The starting design was an 86-residue minibinder against TOM20, a mitochondrial import receptor, from Pezizomycotina. All structures described here were modeled, and the effects on binding are computed estimates that have not been tested by experiment.

Target sequence: MERAVKEEAEAQGAMQREVIKKVVQQAKDEGFPTDLEDKESYFMSQVAQGEALTGEDPIEAALCFYKALKVYPQPKDLISIYDKTVPKEVLEILAEMVALDAGLKLGTFTGEGAPAESHGVE

Starting binder sequence: SKLTKEELEKIAEKILKEFRREHRKIFKEIRKLMEEVKAKGESGESEKILKILEKAYPEAMGEFAKTYLEMRKIFRELIKKVEEEN

The binder laid two helices against the target. From the first, Arg24 and Phe27 rested on target Met44, while Arg31 formed salt bridges with target Glu37 and Glu40. On the second, Tyr57 hydrogen-bonded to target Glu40, and Pro58 sat beside a target loop at Tyr72 and Pro73. Binder Met61, Phe64, Ala65 and Leu69 covered a hydrophobic surface that included target Phe43, Met44 and Val47. Farther along, binder Tyr68, Arg72 and Arg76 gathered around target Glu51.

## Variant 1

Y57F/G62S/R76Y came out far behind the starting design in the prediction. It could not be placed reliably on the target, so only the old contacts offered clues. Phenylalanine lacked the hydroxyl through which binder Tyr57 bonded to target Glu40, and tyrosine at 76 lacked the charge that paired with target Glu51. Serine also added bulk near target Tyr72 and Ile81. Any of these could have contributed.

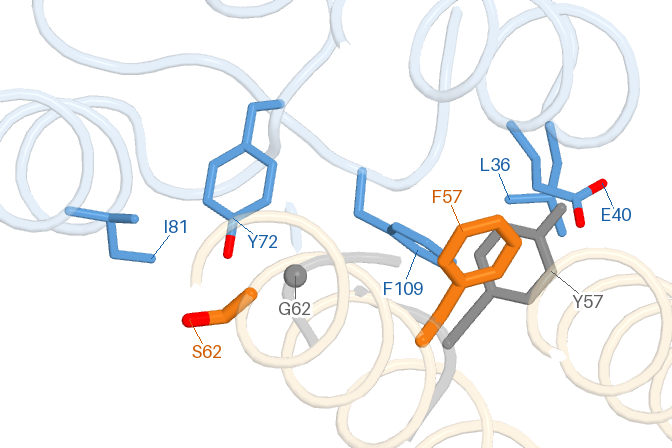
Y57F/G62S near target Leu36, Glu40, Tyr72 and Ile81, with old side chains in gray, new ones in orange and target residues in blue. Throughout, dashed lines are the polar contacts of just the one model drawn; the description keeps to bonds found in a majority of the models.

## Variant 2

The prediction also put Y57M/K66A/L69E far behind the starting design, with no dependable binding arrangement. Binder Leu69 had nestled among target Val47, Glu51, Phe65, Tyr82 and Thr85, and a glutamate was probably ill suited to that largely nonpolar site beside another acid. The other substitutions removed side chains that had met target Glu40 and Ile81, leaving the cause unresolved.

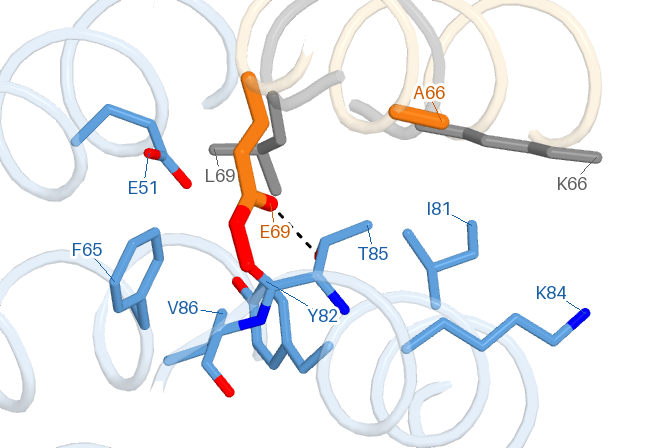
L69E/K66A with target Glu51, Phe65, Ile81, Tyr82 and Thr85.

## Variant 3

P58I alone came out far ahead in the prediction and became the current lead. Isoleucine kept the backbone hydrogen bond to target Tyr72 and lay against target Tyr72, Pro73 and Gln74, whereas proline had rested only on Pro73. Binder Arg20 also gained contact with target Met44. The larger, branched hydrophobic side chain probably helped by covering the target loop more fully.

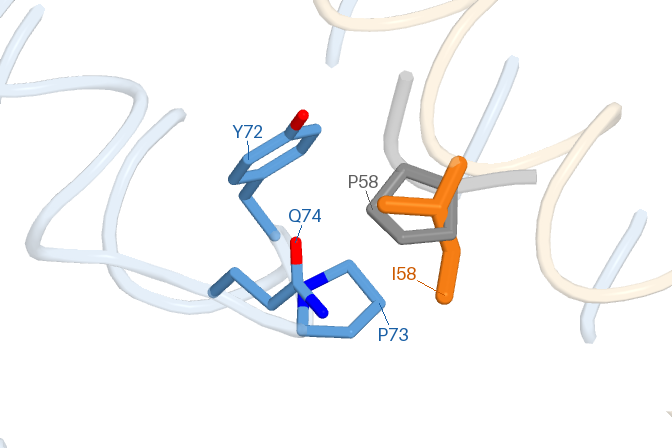
P58I beside target Tyr72, Pro73 and Gln74.

## Variant 4

R76K finished about level with the current lead in the prediction and was not adopted. Lysine preserved the salt bridge to target Glu51 but lost arginine's hydrogen bond to that residue's backbone. This suggested that either positive side chain could serve here.

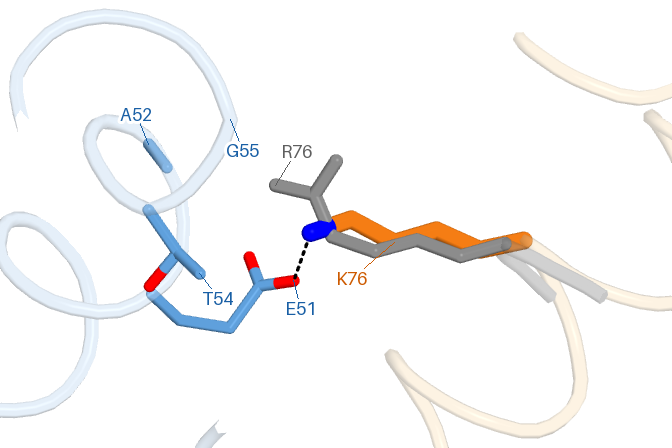
R76K with target Glu51, Ala52, Thr54 and Gly55.

## Variant 5

With R31V/M61I/F64W, the design fell far behind the current lead in the prediction. Binder Ile61 and Trp64 both touched more of the surface around target Phe43 than their predecessors. Val31, however, could not form the salt bridges to target Glu37 and Glu40. Binder Tyr57 also lost its hydrogen bond to Glu40, and binder Glu35 came close to the like-charged Glu37. These polar changes plausibly outweighed the added packing.

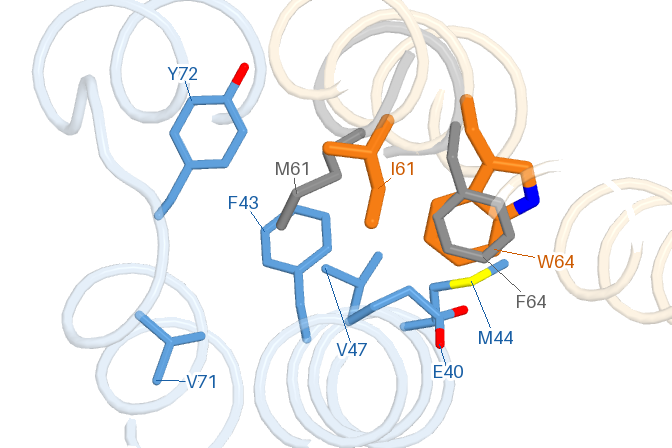
M61I/F64W among target Glu40, Phe43, Met44, Val47 and Tyr72.

## Variant 6

I58R came out behind the current lead in the prediction. Arginine still reached target Pro73 and Gln74, but both the packing against target Tyr72 and the backbone hydrogen bond to it disappeared. A long, charged side chain appeared to fit this loop less well than isoleucine.

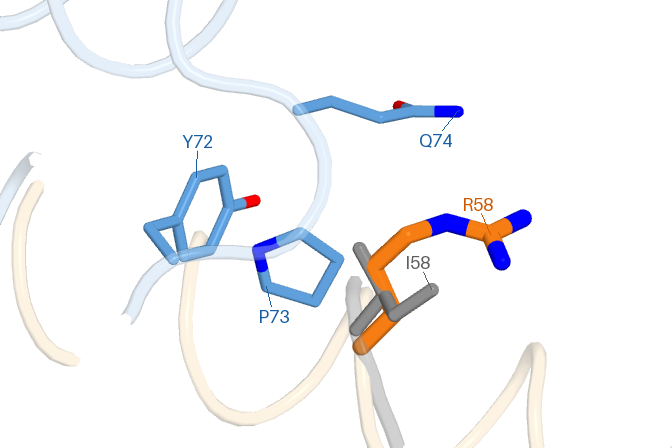
I58R beside target Tyr72, Pro73 and Gln74.

## Variant 7

The prediction scarcely separated R24P/Y57H/R72K from the current lead, which was retained. Histidine reproduced tyrosine's contacts with target Leu36 and Glu40, including the hydrogen bond, and lysine maintained the salt bridge to target Glu51. Binder Pro24 settled against target Met44 as binder Arg20 left it. The main interactions thus survived with different side chains, which probably explained the tie.

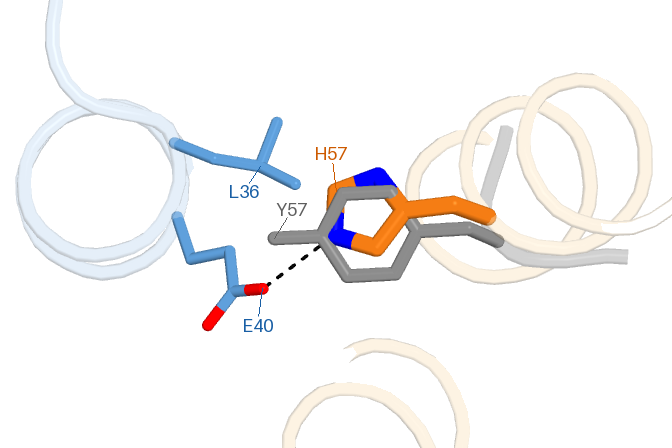
Y57H with target Leu36 and Glu40.

## Variant 8

F27Y/R31E/R76D landed far behind the current lead in the prediction. Binder Tyr27 kept phenylalanine's contacts with target Glu40 and Met44. The two charge reversals, by contrast, removed salt bridges and placed binder Glu31 near target Glu37 and binder Asp76 near target Glu51. The hydrogen bond from binder Tyr57 was lost too. Repulsion at both acidic sites was a likely cause.

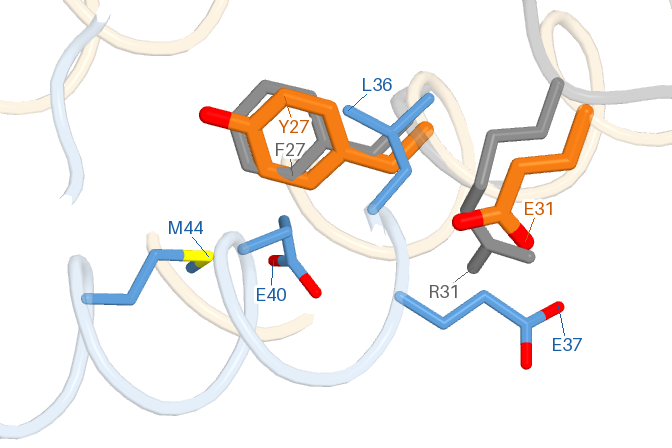
R31E/F27Y with target Leu36, Glu37, Glu40 and Met44.

## Variant 9

E47R/F64W/Y68R moved ahead in the prediction, and these substitutions joined P58I in the current lead. The larger ring of binder Trp64 reached target Phe43 in addition to Met44 and Val47. Binder Arg68 kept tyrosine's packing against target Ala48 and Glu51 and added a salt bridge to the latter, while binder Arg47 made no lasting target contact.

Elsewhere, binder Arg76 shifted from target Glu51 to the backbone of Thr85. Binder Arg20 gained a hydrogen bond to target Ser45, as did binder Lys73 to the backbone of target Lys84. Both the wider aromatic surface and the new charge pair could have helped, but neither was tested alone.

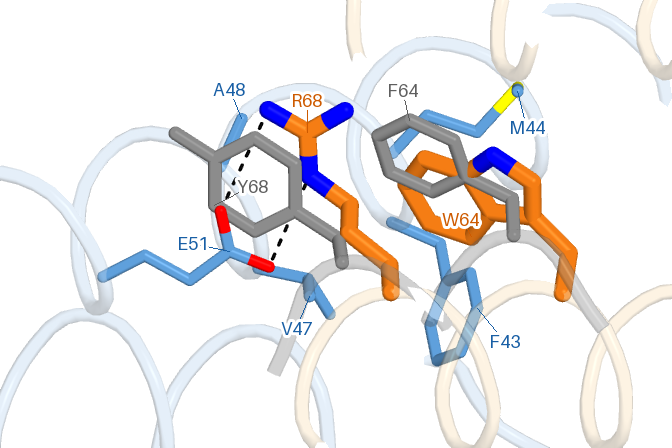
F64W/Y68R with target Phe43, Met44, Val47, Ala48 and Glu51.

## Variant 10

I58M/M61H/E70S trailed far behind the current lead in the prediction. Binder Met58 gave up target Tyr72 and Gln74, keeping Pro73 and reaching toward Leu36, Lys39 and Phe43. Binder His61 gained a hydrogen bond to target Glu40 but brought a polar ring against Phe43 and Met44, and binder Ser70 only grazed target Thr85. The reduced hold on the loop may have mattered, as with I58R.

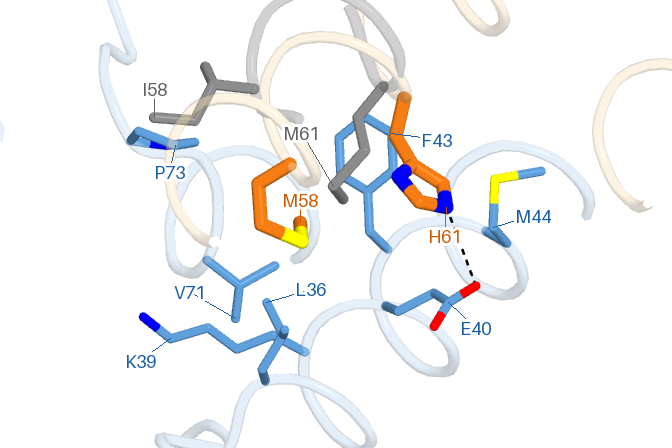
I58M/M61H among target Leu36, Lys39, Glu40, Phe43, Met44 and Pro73.

## Variant 11

Y57R/M61N/K73E came out far behind the current lead in the prediction, and no reliable complex emerged. In the lead, binder Tyr57 had bonded to target Glu40, Met61 had covered target Phe43, and Lys73 had bonded to the backbone of target Lys84. Putting polar asparagine against Phe43 was one plausible cost, although the substitutions could not be disentangled.

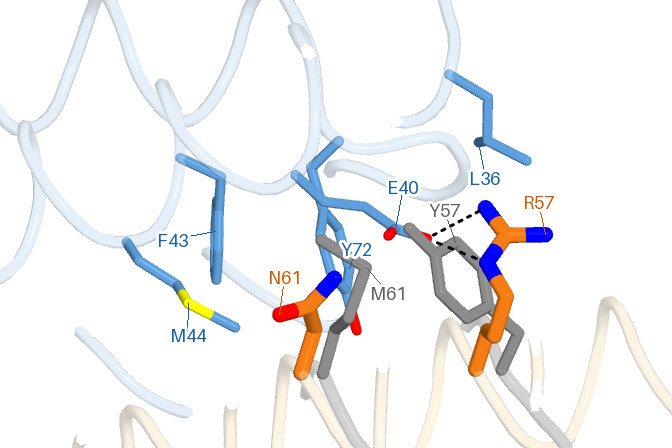
M61N/Y57R with target Leu36, Glu40, Phe43, Met44 and Tyr72.

## Variant 12

E42D/Y57N/R76K roughly matched the current lead in the prediction and was not carried forward. Binder Asn57 lost tyrosine's packing but still hydrogen-bonded to target Glu40, suggesting that the ring was dispensable. Binder Lys76 formed a salt bridge with target Glu51 as binder Arg68 lost its own, perhaps an even exchange. Position 42, in a binder loop, had no stable target contact before or after.

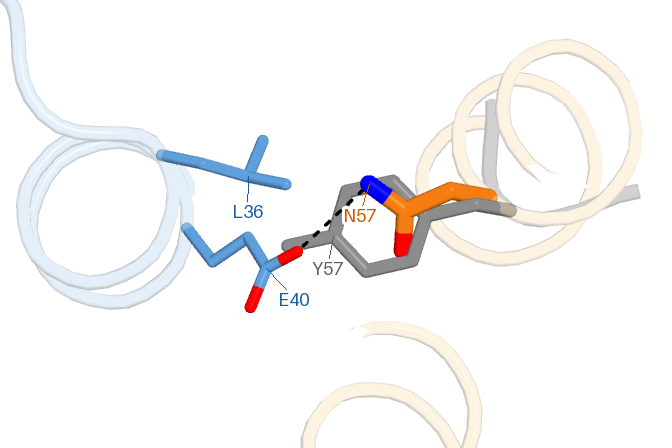
Y57N with target Leu36 and Glu40.

## Variant 13

The single substitution R31L put the design behind the current lead in the prediction. Leucine still touched target Glu37 but lost the salt bridges to Glu37 and Glu40, and binder Tyr57 again lost its hydrogen bond. Binder Met34 took over the contact with target Leu36. This isolated change suggested that hydrophobic contact could not replace arginine's charge at the acidic patch.

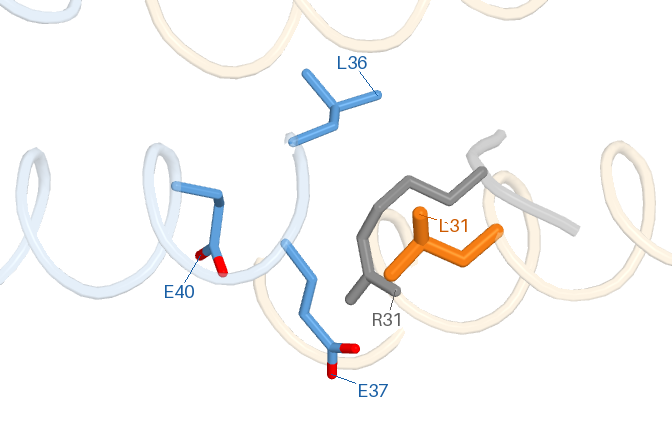
R31L with target Leu36, Glu37 and Glu40.

## Variant 14

R24M left the prediction essentially unchanged, so the current lead stood. Methionine lay against target Met44 just as arginine had. The position seemed to need no charge, since the nonpolar part of either side chain could supply that contact.

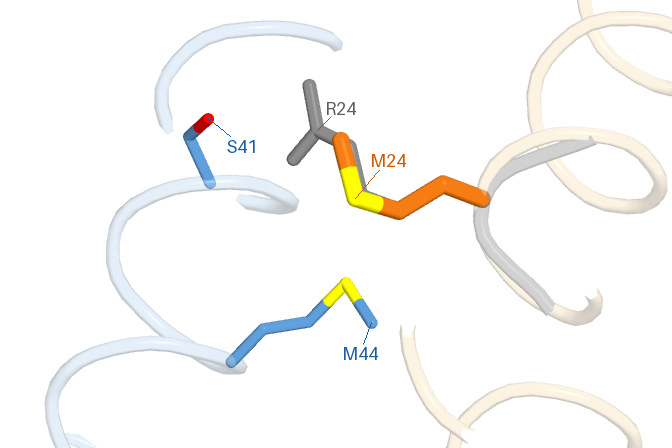
R24M beside target Ser41 and Met44.

## Variant 15

The prediction placed R24Y/R31T/R76Y far behind the current lead. Binder Thr31 lost both salt bridges, and the bond from binder Tyr57 to target Glu40 went with them. Binder Tyr24 touched Glu40 instead of target Met44, while Tyr76 kept neither of arginine's contacts with target Thr85 and Pro87. The deficit was larger than for R31L, possibly because several sites were disturbed together.

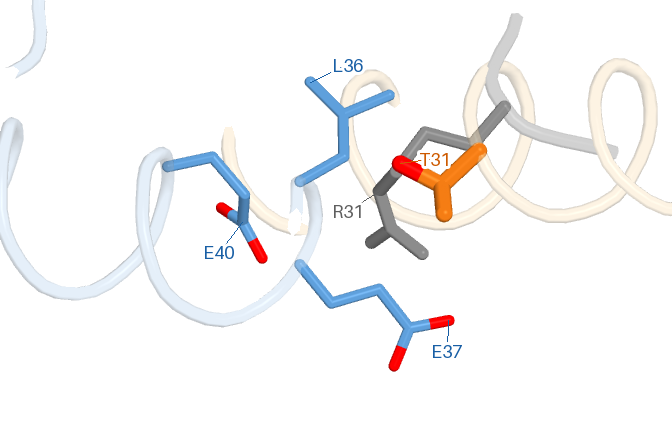
R31T with target Leu36, Glu37 and Glu40.

## Variant 16

R20P/W64Y/R76K came out behind the current lead in the prediction. Binder Tyr64 kept tryptophan's packing partners and added a hydrogen bond to the backbone of target Met44. Binder Pro20, however, hardly reached Met44 and lost the bond to target Ser45, and Lys76 only brushed target Thr54. Binder Leu69 also slipped off target Val47. These losses, perhaps with strain from proline inside a helix, may have outweighed the new bond.

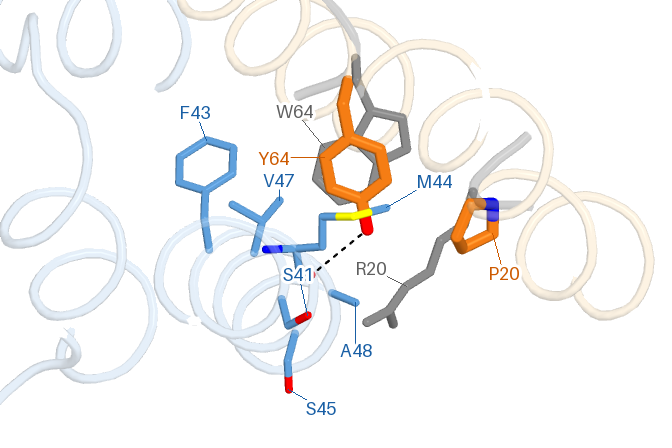
W64Y/R20P with target Phe43, Met44, Ser45 and Val47.

## Variant 17

L69V fell behind the current lead in the prediction. The shorter valine kept only target Thr85, losing Val47, Glu51, Phe65 and Tyr82. Binder Lys73 and Arg76 also lost their hydrogen bonds to the target backbone at Lys84 and Thr85. Hydrophobic character alone was apparently insufficient without leucine's reach.

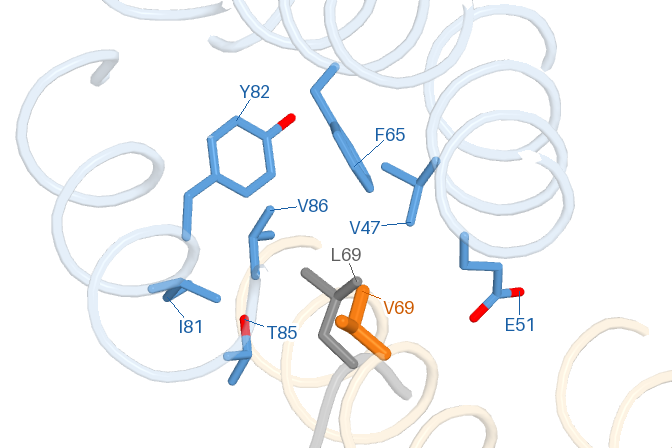
L69V among target Val47, Glu51, Phe65, Tyr82 and Thr85.

## Variant 18

F27K/R31E/E70D ended far behind the current lead in the prediction, with no trustworthy placement on the target. Lysine replaced the ring that had covered target Glu40 and Met44, glutamate reversed the charge facing target Glu37 and Glu40, and aspartate shortened a side chain that had touched target Thr85. The reversal was a likely contributor, given the other results at binder position 31.

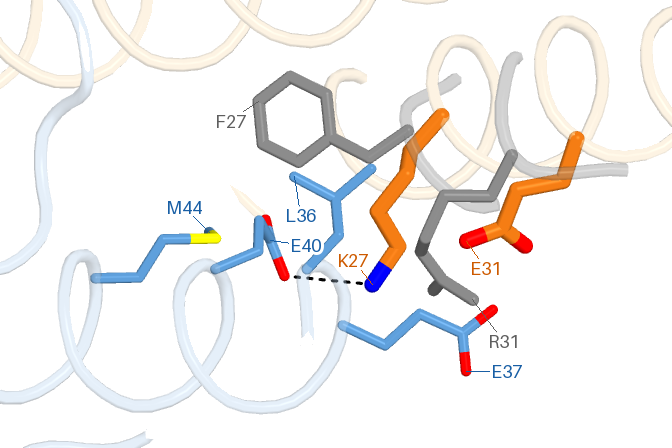
R31E/F27K with target Leu36, Glu37, Glu40 and Met44.

## Variant 19

R20M/R72A/R76K came out ahead in the prediction and became the current lead. Binder Met20 traded the hydrogen bond to target Ser45 for nonpolar contact spanning Met44 and Ala48. Binder Ala72 still touched target Glu51 without a salt bridge, while Lys76 took up both a salt bridge to Glu51 and a hydrogen bond to its backbone. Because R76K alone had been neutral in an earlier lead, the gain may have come from Met20, from the rearranged charges around Glu51, or from both.

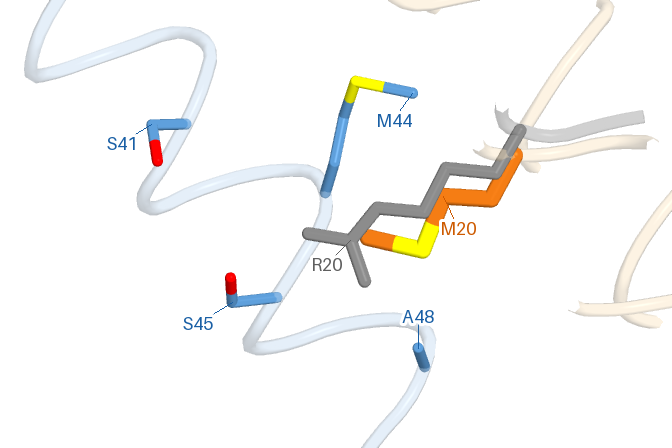
R20M with target Ser41, Met44, Ser45 and Ala48.

## The resulting design

The best design carried R20M/E47R/P58I/F64W/Y68R/R72A/R76K. It came out far ahead of the starting design in the prediction, and its interface was modeled with confidence.

Final binder sequence: SKLTKEELEKIAEKILKEFMREHRKIFKEIRKLMEEVKAKGESGESRKILKILEKAYIEAMGEWAKTRLEMAKIFKELIKKVEEEN

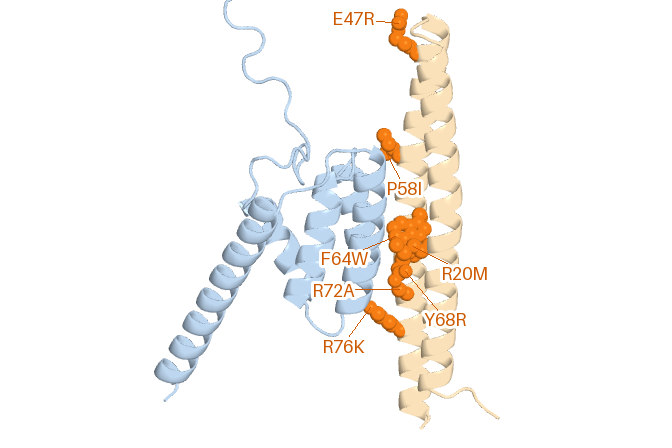
The whole final complex, with the target in pale blue, the binder in pale orange and side chains that differ from the start as orange spheres.

Overall, the predictions favored a hydrophobic center flanked by positive charges. The clearest preferences, each supported by a single substitution, were binder Ile58 against the target loop from Tyr72 to Gln74, Leu69 reaching target Phe65 and Tyr82, and Arg31 pairing with target Glu37 and Glu40. Nonpolar side chains at binder positions 20, 27, 61 and 64 covered the surface around target Phe43 and Met44, although their support came only from combined changes.

The predictions also favored a hydrogen-bond donor for target Glu40 at binder position 57, where tyrosine, histidine and asparagine all served. Target Glu51 was suited by arginine or lysine among binder positions 68, 72 and 76, without requiring all three. The changes to avoid were losing Arg31, shortening Leu69, pulling position 58 away from target Tyr72 and, less certainly, placing polar residues in the hydrophobic center or acids opposite the target's glutamates.